Side-chain changes in a nanobody designed against a glutamine amidotransferase-like protein

The starting design was a nanobody of 116 residues, modelled with its CDR2, its CDR3 and part of its framework lying against helices and loops of the target, a type 1 glutamine amidotransferase-like domain-containing protein from the Terrabacteria group.

The target sequence: MERLLLVSMFQNATGLLKEIEPDLKGKSVAYIPTASRVERLGFLARMTRWVLHGMGLRVNAVDVSTASRETARRALADCDLVFVAGGNTFYLLQELRKSGADALLAEAVRAGKLYVGESAGAIVAAPDIAYSRAMDHPGQAPDLHDFTGLGLVDFYPVPHERNPELGPSADQIMREYGGTLDVRPFDDKQAIYVEDGVANILSA

The starting nanobody: EVQLVESGGGLVQAGGSLRLFCAASGFTVSDANVAWLRQAPGKRREWVALILRDGLTHYADSVKDRFTISRDNAKNTVSLQMNSLKPEDTAIYFCARRQSPVSVLWGQGTQVTVSS

Predicted complex (target, then binder):
Amino acid sequence: MERLLLVSMFQNATGLLKEIEPDLKGKSVAYIPTASRVERLGFLARMTRWVLHGMGLRVNAVDVSTASRETARRALADCDLVFVAGGNTFYLLQELRKSGADALLAEAVRAGKLYVGESAGAIVAAPDIAYSRAMDHPGQAPDLHDFTGLGLVDFYPVPHERNPELGPSADQIMREYGGTLDVRPFDDKQAIYVEDGVANILSA
Amino acid sequence: EVQLVESGGGLVQAGGSLRLFCAASGFTVSDANVAWLRQAPGKRREWVALILRDGLTHYADSVKDRFTISRDNAKNTVSLQMNSLKPEDTAIYFCARRQSPVSVLWGQGTQVTVSS
């Protein structure tokens, strides 16, 4: 059973995670902070790790931009769930491909490991990430020329709806792509939960 | 306006106790995960304690068993009880929460000075 929890701002969605995984204590999470490396979001990534640990999870952080391929493979093979943090979506995709972790994530989801994607981690699950240009700068990923996403879902998540800082970018995406792509907006207190290809919006 | 305001700092002798307060306005404190952090002179800011929305708490190893984070929903505050204070606990203490996908809401900080 393939399950994904796509969140806009995880700190508002911790209760939703507990609802779909009520027995978190002692489970391990492979935490991928890579998207935050090229933006000034390092403190936010550290705060998220503390929150995950506080929920009872054993956190194994793996930055796929610097970790060896074997380290990434073991972390994704050995975890109970995966958390892909926010930041720059284009940089995240670039580094996932360079490391081969894109295939490892797909394998983990097919094996039934819960994929939790926050912001960029939600967008990267789409069939293609080019639609997210209004929200993230592709220039942070100079080696990325193919914007095919992980394809873990068949729709295009648009986080940060109604957010004062990023809401205008979300609105722009909806205007540009709403007639051609299955773009699905959700706000900072919502998540999209996908279970065997069936997607539902949950509210925190 | 969404704000966090710290208070309760001061000068205390080693071995003493102090209680810090973080008053929240513009949001309900139980709807957020709230952290205490500190910054000693010339050093990087380090985390101290975290209280989750559901009330679970987590502490840095250096303060575990000496500090207690708690929340008073009626007063809309988070507090940090600091016992058995040491000179190395001297720092500016901040409370913080994630405000948006790209920002953290910080208080102005409150100075704690522990004399030997």

Numbering runs sequentially along each chain and follows no antibody scheme. Nothing here was measured: the complexes were predicted, and every effect on binding was computed from them.

The binder's L37, V104 and W106 gathered around target F43, while its W47, L50 and L52 covered target W50, V51 and G54. In CDR3, R98 formed a salt bridge with target E118, and P101 rested against target H160, N163 and L166. Each mutant was made from, and compared with, the best sequence up to that point, which I will call the working design.

R98I, in CDR3, came out ahead in the prediction. The arginine had lain against target M9, Q11 and L44 while pairing with E118. Isoleucine gave up the salt bridge and settled among M9, L44 and M47, greasy neighbors that plausibly suited a compact hydrocarbon better than a long, charged chain. The pose also shifted, pairing binder D31 with target K189 and letting binder N33 hydrogen-bond to target N12, so the benefit may not have been purely local. R98I was kept.

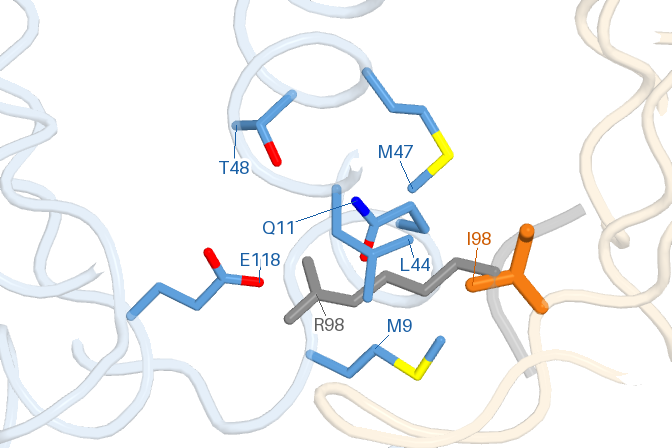
R98I beside target M9, L44, M47 and E118, with the old side chain in gray, the new one in orange and the target's residues in blue. Dashes in these pictures mark polar contacts in a single prediction; the text follows the consensus of the predictions, so the two can differ.

V104A, further along CDR3, was computed to be favorable. Valine had leaned on target F43 and L44, whereas alanine only grazed L41 and L44. Elsewhere, binder P101 picked up target M9 and G86, and binder A60 met target W50, although I98 let go of M9. Trimming this side chain may have given the loop room to seat itself differently. The alanine joined the working design.

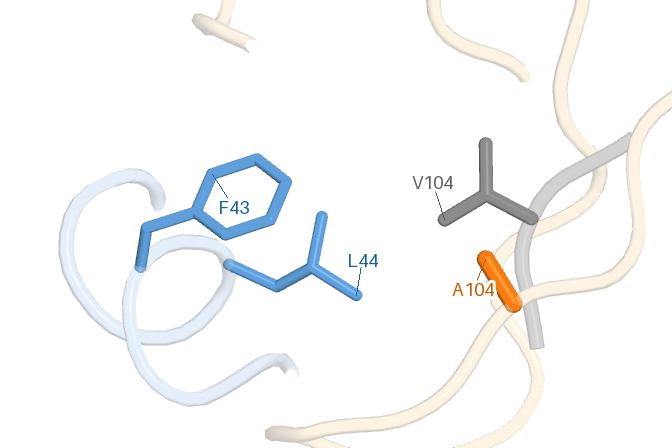
V104A with target F43 and L44.

The mutant combining N33K in CDR1, H58D in CDR2 and S103W in CDR3 was a large predicted loss. Before the change, N33 had hydrogen-bonded to target N12, H58 had rested on target W50 and V51, and S103 had hydrogen-bonded to target E165. Afterwards the nanobody could not be placed reliably, leaving no new contacts to interpret. A charge beside a hydrophobic patch, or a bulky ring in place of serine, could each have been costly, but no single mutation could be blamed. None was kept.

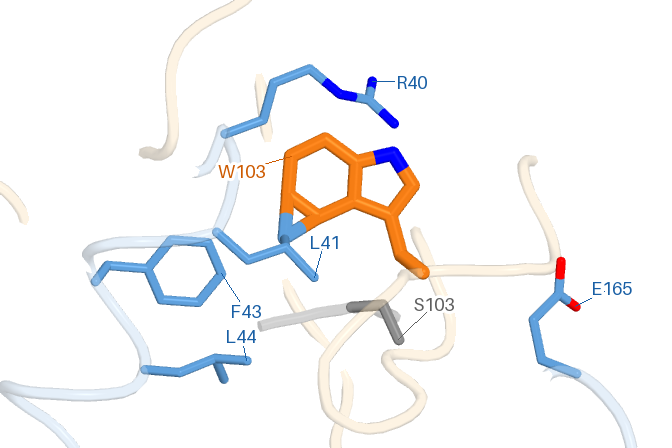
S103W with target R40, L41, F43, L44 and E165.

L52Q and Y59F in CDR2, together with S100T in CDR3, gave a predicted gain. Leucine had simply lain against target Q11, but the glutamine amide made hydrogen bonds to the Q11 backbone and to T14, a good chemical match for this polar stretch of helix. Threonine, with its extra methyl group, turned a glancing touch on target L166 into real packing. Position 59 only brushed target W50 with either ring. Binder L50 also gained contact with Q11. The credit belonged to the set, and all three mutations were carried forward.

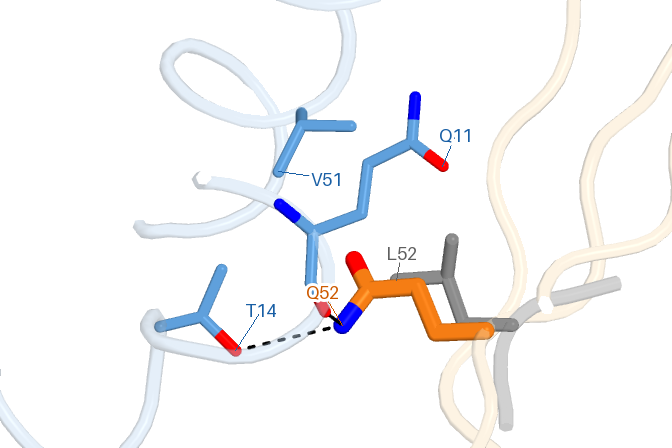
L52Q with target Q11, T14 and V51.

P101R, in the middle of CDR3, came out far behind in the prediction. By now the proline was nestled against target M9, E118 and S119, with a main-chain hydrogen bond to target A45. Arginine lay along G86, G87 and S119 and hydrogen-bonded to the latter two, but the binder's framework residues L37 and R45 came away from target F43. Making room for so long a side chain apparently cost more than the new bonds returned, and proline stayed.

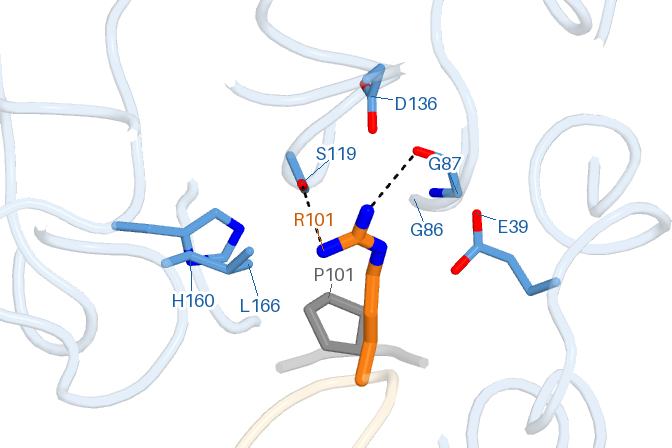
P101R with target G86, G87, S119 and their neighbors.

Changing CDR3 through I98T, Q99E and P101L was computed to be strongly unfavorable. T98 still touched target M47 and added a hydrogen bond to Q11, but E99 lost the main-chain bond that glutamine had made to target N163. L101 left the proline's site for target F43 and L44, and the pose shifted, taking binder L37 and R45 off F43. With so much rearranged, the individual effects could not be separated. The mutant was set aside.

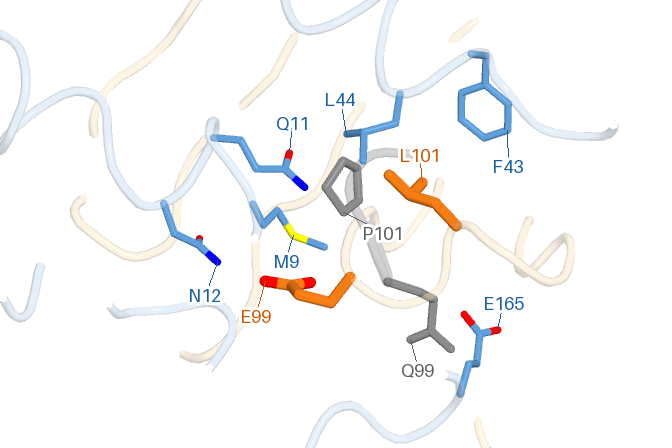
P101L and Q99E, with the old binder laid onto the new pose, near target M9, N12, F43, L44 and E165.

R53Y, in CDR2, left the prediction essentially level. Arginine had lain against target K189, placing two positive charges close together. Tyrosine removed that pairing, rested on target N12 and hydrogen-bonded to its backbone. This looked like better chemistry, and the contacts did not explain why it brought no benefit. The working design retained R53.

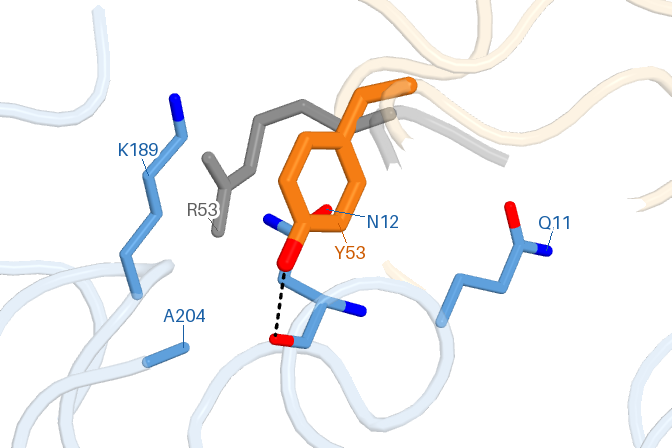
R53Y with target Q11, N12, K189 and A204.

With T100Y in CDR3 came a large predicted loss. Threonine had sat against target L166, whereas the tyrosine ring went to L44 and A45. Binder V102 moved onto target H160, E165 and L166, and both the bond from Q99 to target N163 and the contact of L37 with target F43 disappeared. The ring was probably too large for the threonine's place and forced the loop to rearrange. T100 remained.

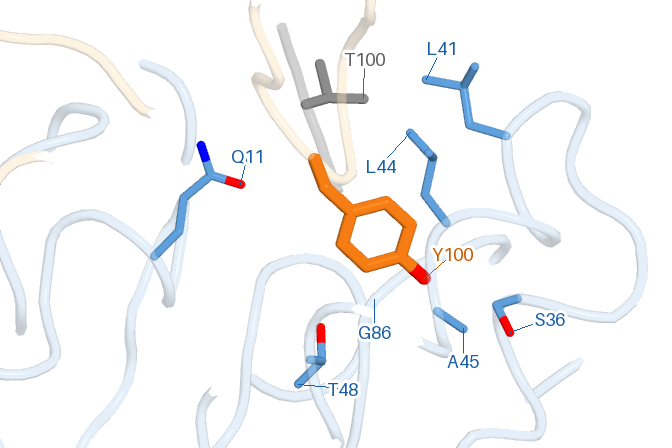
T100Y with target L41, L44, A45 and nearby residues.

N33V, H58V and Q99D, one mutation in each CDR, fell far behind in the prediction. V33 touched target M9 and Q11 but could not replace the asparagine's hydrogen bond to N12. V58 preserved the contact with target V51 and added W50. D99 kept the main-chain bond to target N163 but brought a negative charge close to E165. The salt bridge from binder D31 to target K189 also broke. Lost polar contacts and charge repulsion may both have contributed, and the set was dropped.

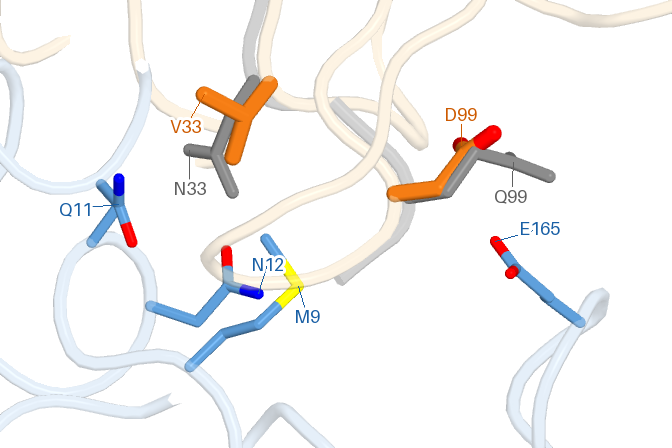
Q99D and N33V with target M9, Q11, N12 and E165.

P101V was computed to be unfavorable. Valine stayed against target E118 and reached G86, but lacked the proline's contacts with M9 and S119 and its main-chain bond to A45. Binder L37 also slipped off target F43. Even a hydrophobic residue of similar size did not stand in for proline, which suggested that the ring's shape or its restraint on the backbone mattered. The valine was not adopted.

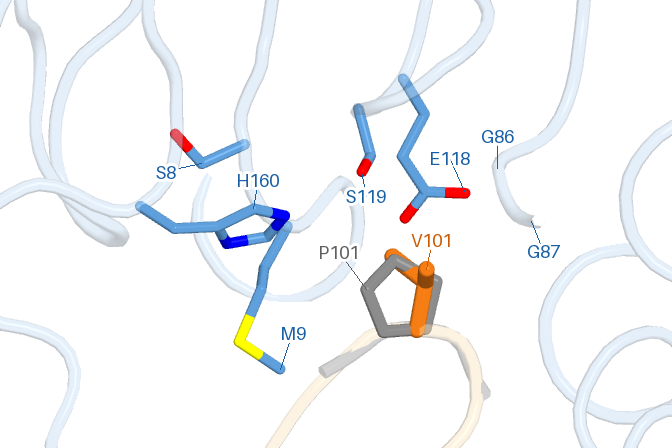
P101V with target M9, G86, E118, S119 and their neighbors.

P101L, this time alone, produced a large predicted loss. Leucine held on to the main-chain bond with target A45 and lay against G86 and E118, yet it too missed M9 and S119. Farther away, binder D31, N33 and L37 lost contacts with target K189, Q11 and F43, respectively. The A45 bond was evidently not enough, and since leucine and arginine both fared worse than valine, extra bulk probably added to the cost. The working design kept its proline.

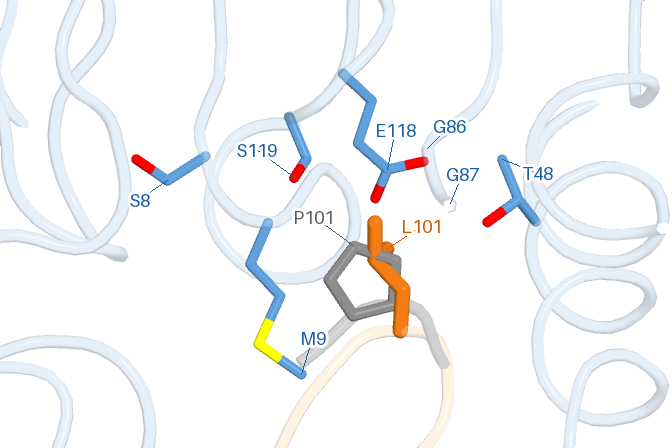
P101L with target M9, T48, G86, E118 and S119.

In CDR1, N33S came out behind in the prediction. Asparagine had both leaned on target Q11 and hydrogen-bonded to N12. Serine, though still polar, seemed too short for either job and only skimmed them. The salt bridge between binder D31 and target K189 went too, as did the contact of binder L50 with Q11. N33 stayed in place.

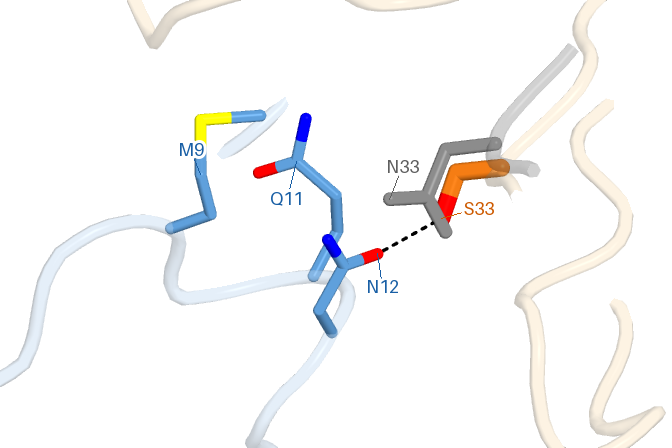
N33S with target M9, Q11 and N12.

L50Y, in CDR2, registered as a predicted loss. Leucine had touched target Q11, and tyrosine maintained that contact while adding M47. The contacts offered no explanation for the result, though a larger ring with a hydroxyl may have been awkward to accommodate there. Leucine was retained.

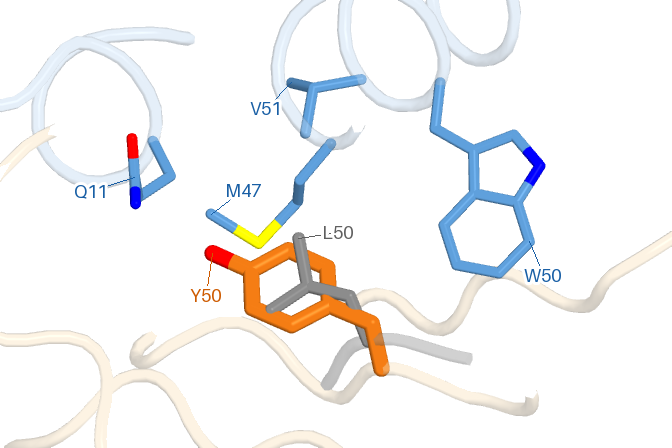
L50Y with target Q11, M47, W50 and V51.

The combination of Q52L, Q99E and T100S was computed to be highly unfavorable. Two of these mutations restored starting residues: L52 gave up the hydrogen bonds to target Q11 and T14, and S100 kept only a faint touch on L166. Meanwhile E99 preserved the main-chain bond to target N163 but set its carboxylate near that of E165. Each change had a plausible cost, although their shares were unknown. None went forward.

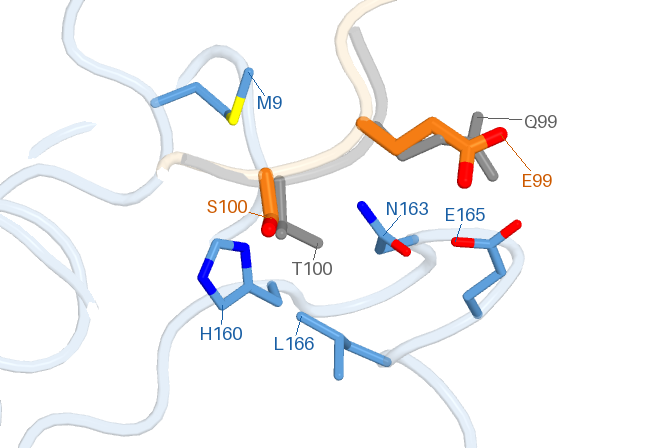
Q99E and T100S with target M9, H160, N163, E165 and L166.

H58M, in CDR2, trailed the working design in the prediction. The histidine ring had rested on target V51, while methionine lay against target G54 instead, and binder L50 lost touch with Q11. A flexible chain on a glycine may have been a poor exchange for a flat ring on a valine. Histidine was kept.

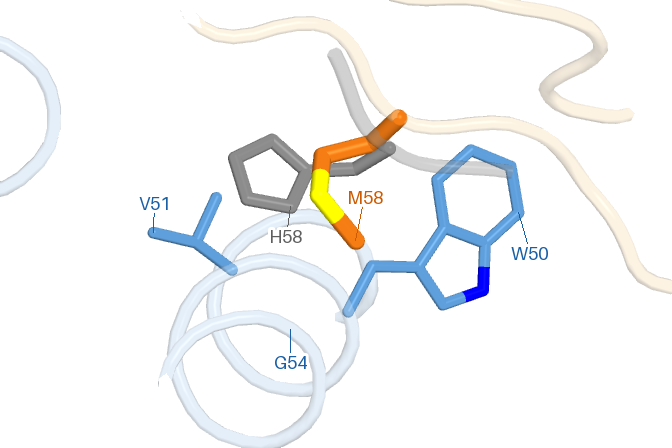
H58M with target W50, V51 and G54.

For N33Y, the computed effect was unfavorable. Tyrosine still lay against target Q11, as asparagine had, and it hydrogen-bonded to the backbone of Q11 and N12. However, binder D31 parted from target K189, L37 from F43, and L50 from Q11. The larger residue seemed to satisfy its own neighbors at the expense of the surrounding fit, and it was not taken up.

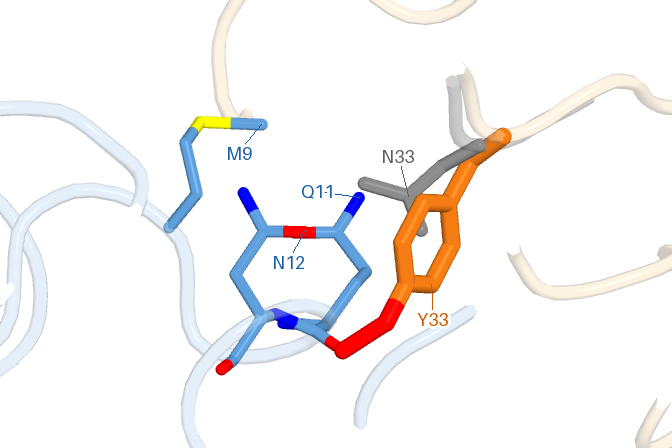
N33Y with target M9, Q11 and N12.

D54S, in CDR2, made no appreciable difference to the prediction. The aspartate had paired with target K18 in the starting design, but in the working design it merely grazed T14. Serine made no lasting contact at all, so there was presumably little here to lose. D54 was left as it was.

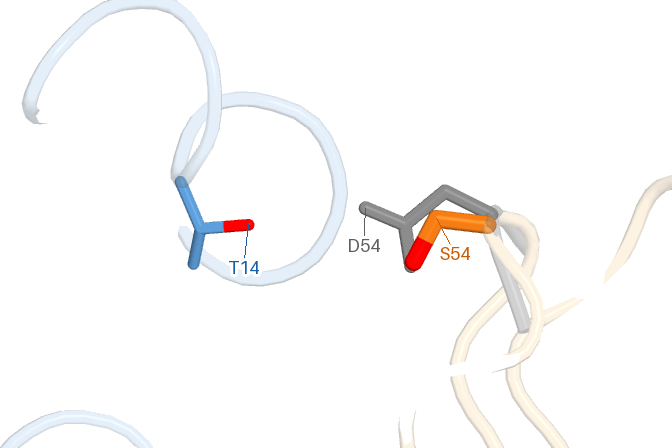
D54S with target T14.

N33T resulted in a predicted loss. Threonine made only light contact with target Q11, N12 and M47, without the asparagine's hydrogen bond. Binder D31, L37 and L50 again lost their partners K189, F43 and Q11, despite new contacts elsewhere. A polar residue of about the same size apparently could not reproduce the reach of the amide, and asparagine remained.

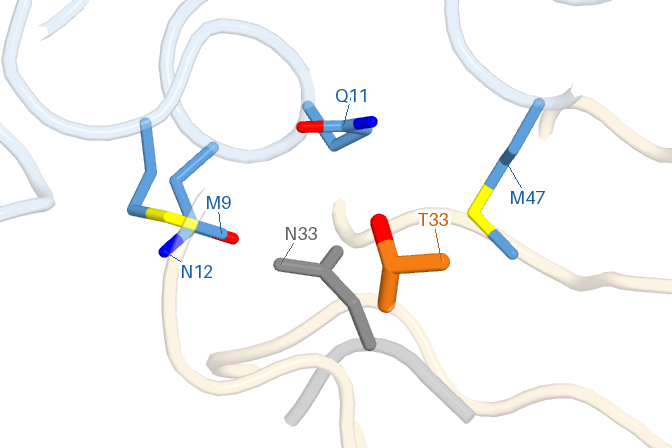
N33T with target M9, Q11, N12 and M47.

The best design overall was therefore the one carrying L52Q, Y59F, R98I, S100T and V104A. It came out far ahead of the start in the prediction, and its interface was modelled with confidence.

Its sequence: EVQLVESGGGLVQAGGSLRLFCAASGFTVSDANVAWLRQAPGKRREWVALIQRDGLTHFADSVKDRFTISRDNAKNTVSLQMNSLKPEDTAIYFCARIQTPVSALWGQGTQVTVSS

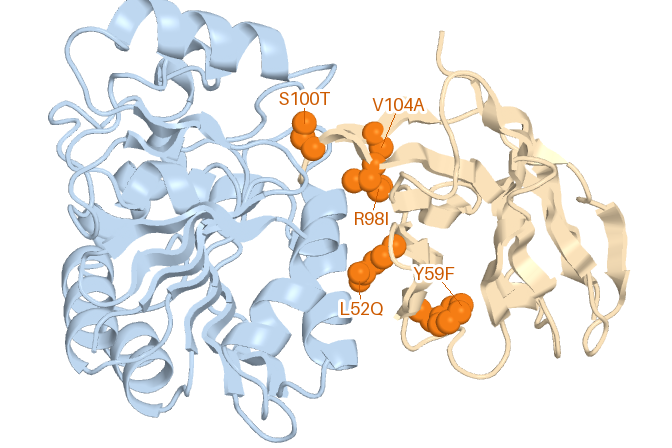
The whole final complex, with the target in pale blue, the binder in pale orange and the side chains that differ from the start as orange spheres.

So what did this target want from a binder? In CDR3, the predictions favored compact side chains: a hydrophobic isoleucine at 98 against target M47, a small alanine at 104 and, above all, proline at 101 against target M9, E118 and S119. Threonine at 100, which arrived as part of a set, supplied packing on target L166, while binder Q99 and S103 hydrogen-bonded to target N163 and E165.

Along the polar stretch formed by target Q11, N12 and T14, the favored design used amides. Asparagine at 33 outperformed every replacement tried, and glutamine at 52 fitted well, though it was never tested alone. Binder D31 added a salt bridge to target K189. On the hydrophobic side, framework L37 and R45 covered target F43, binder W47 covered target M47 and W50, and binder H58 rested on target V51. Binder positions 53 and 54 each tolerated the one substitution tried.

The predictions argued against replacing P101, against tyrosine at binder positions 33, 50 or 100, and against methionine at 58. An acidic residue at 99, near target E165, was also suspect, but appeared only alongside other mutations. More broadly, they favored preserving the fit of the whole interface, since a mutation that made new local contacts still fell behind when binder L37 left target F43 or binder D31 left target K189.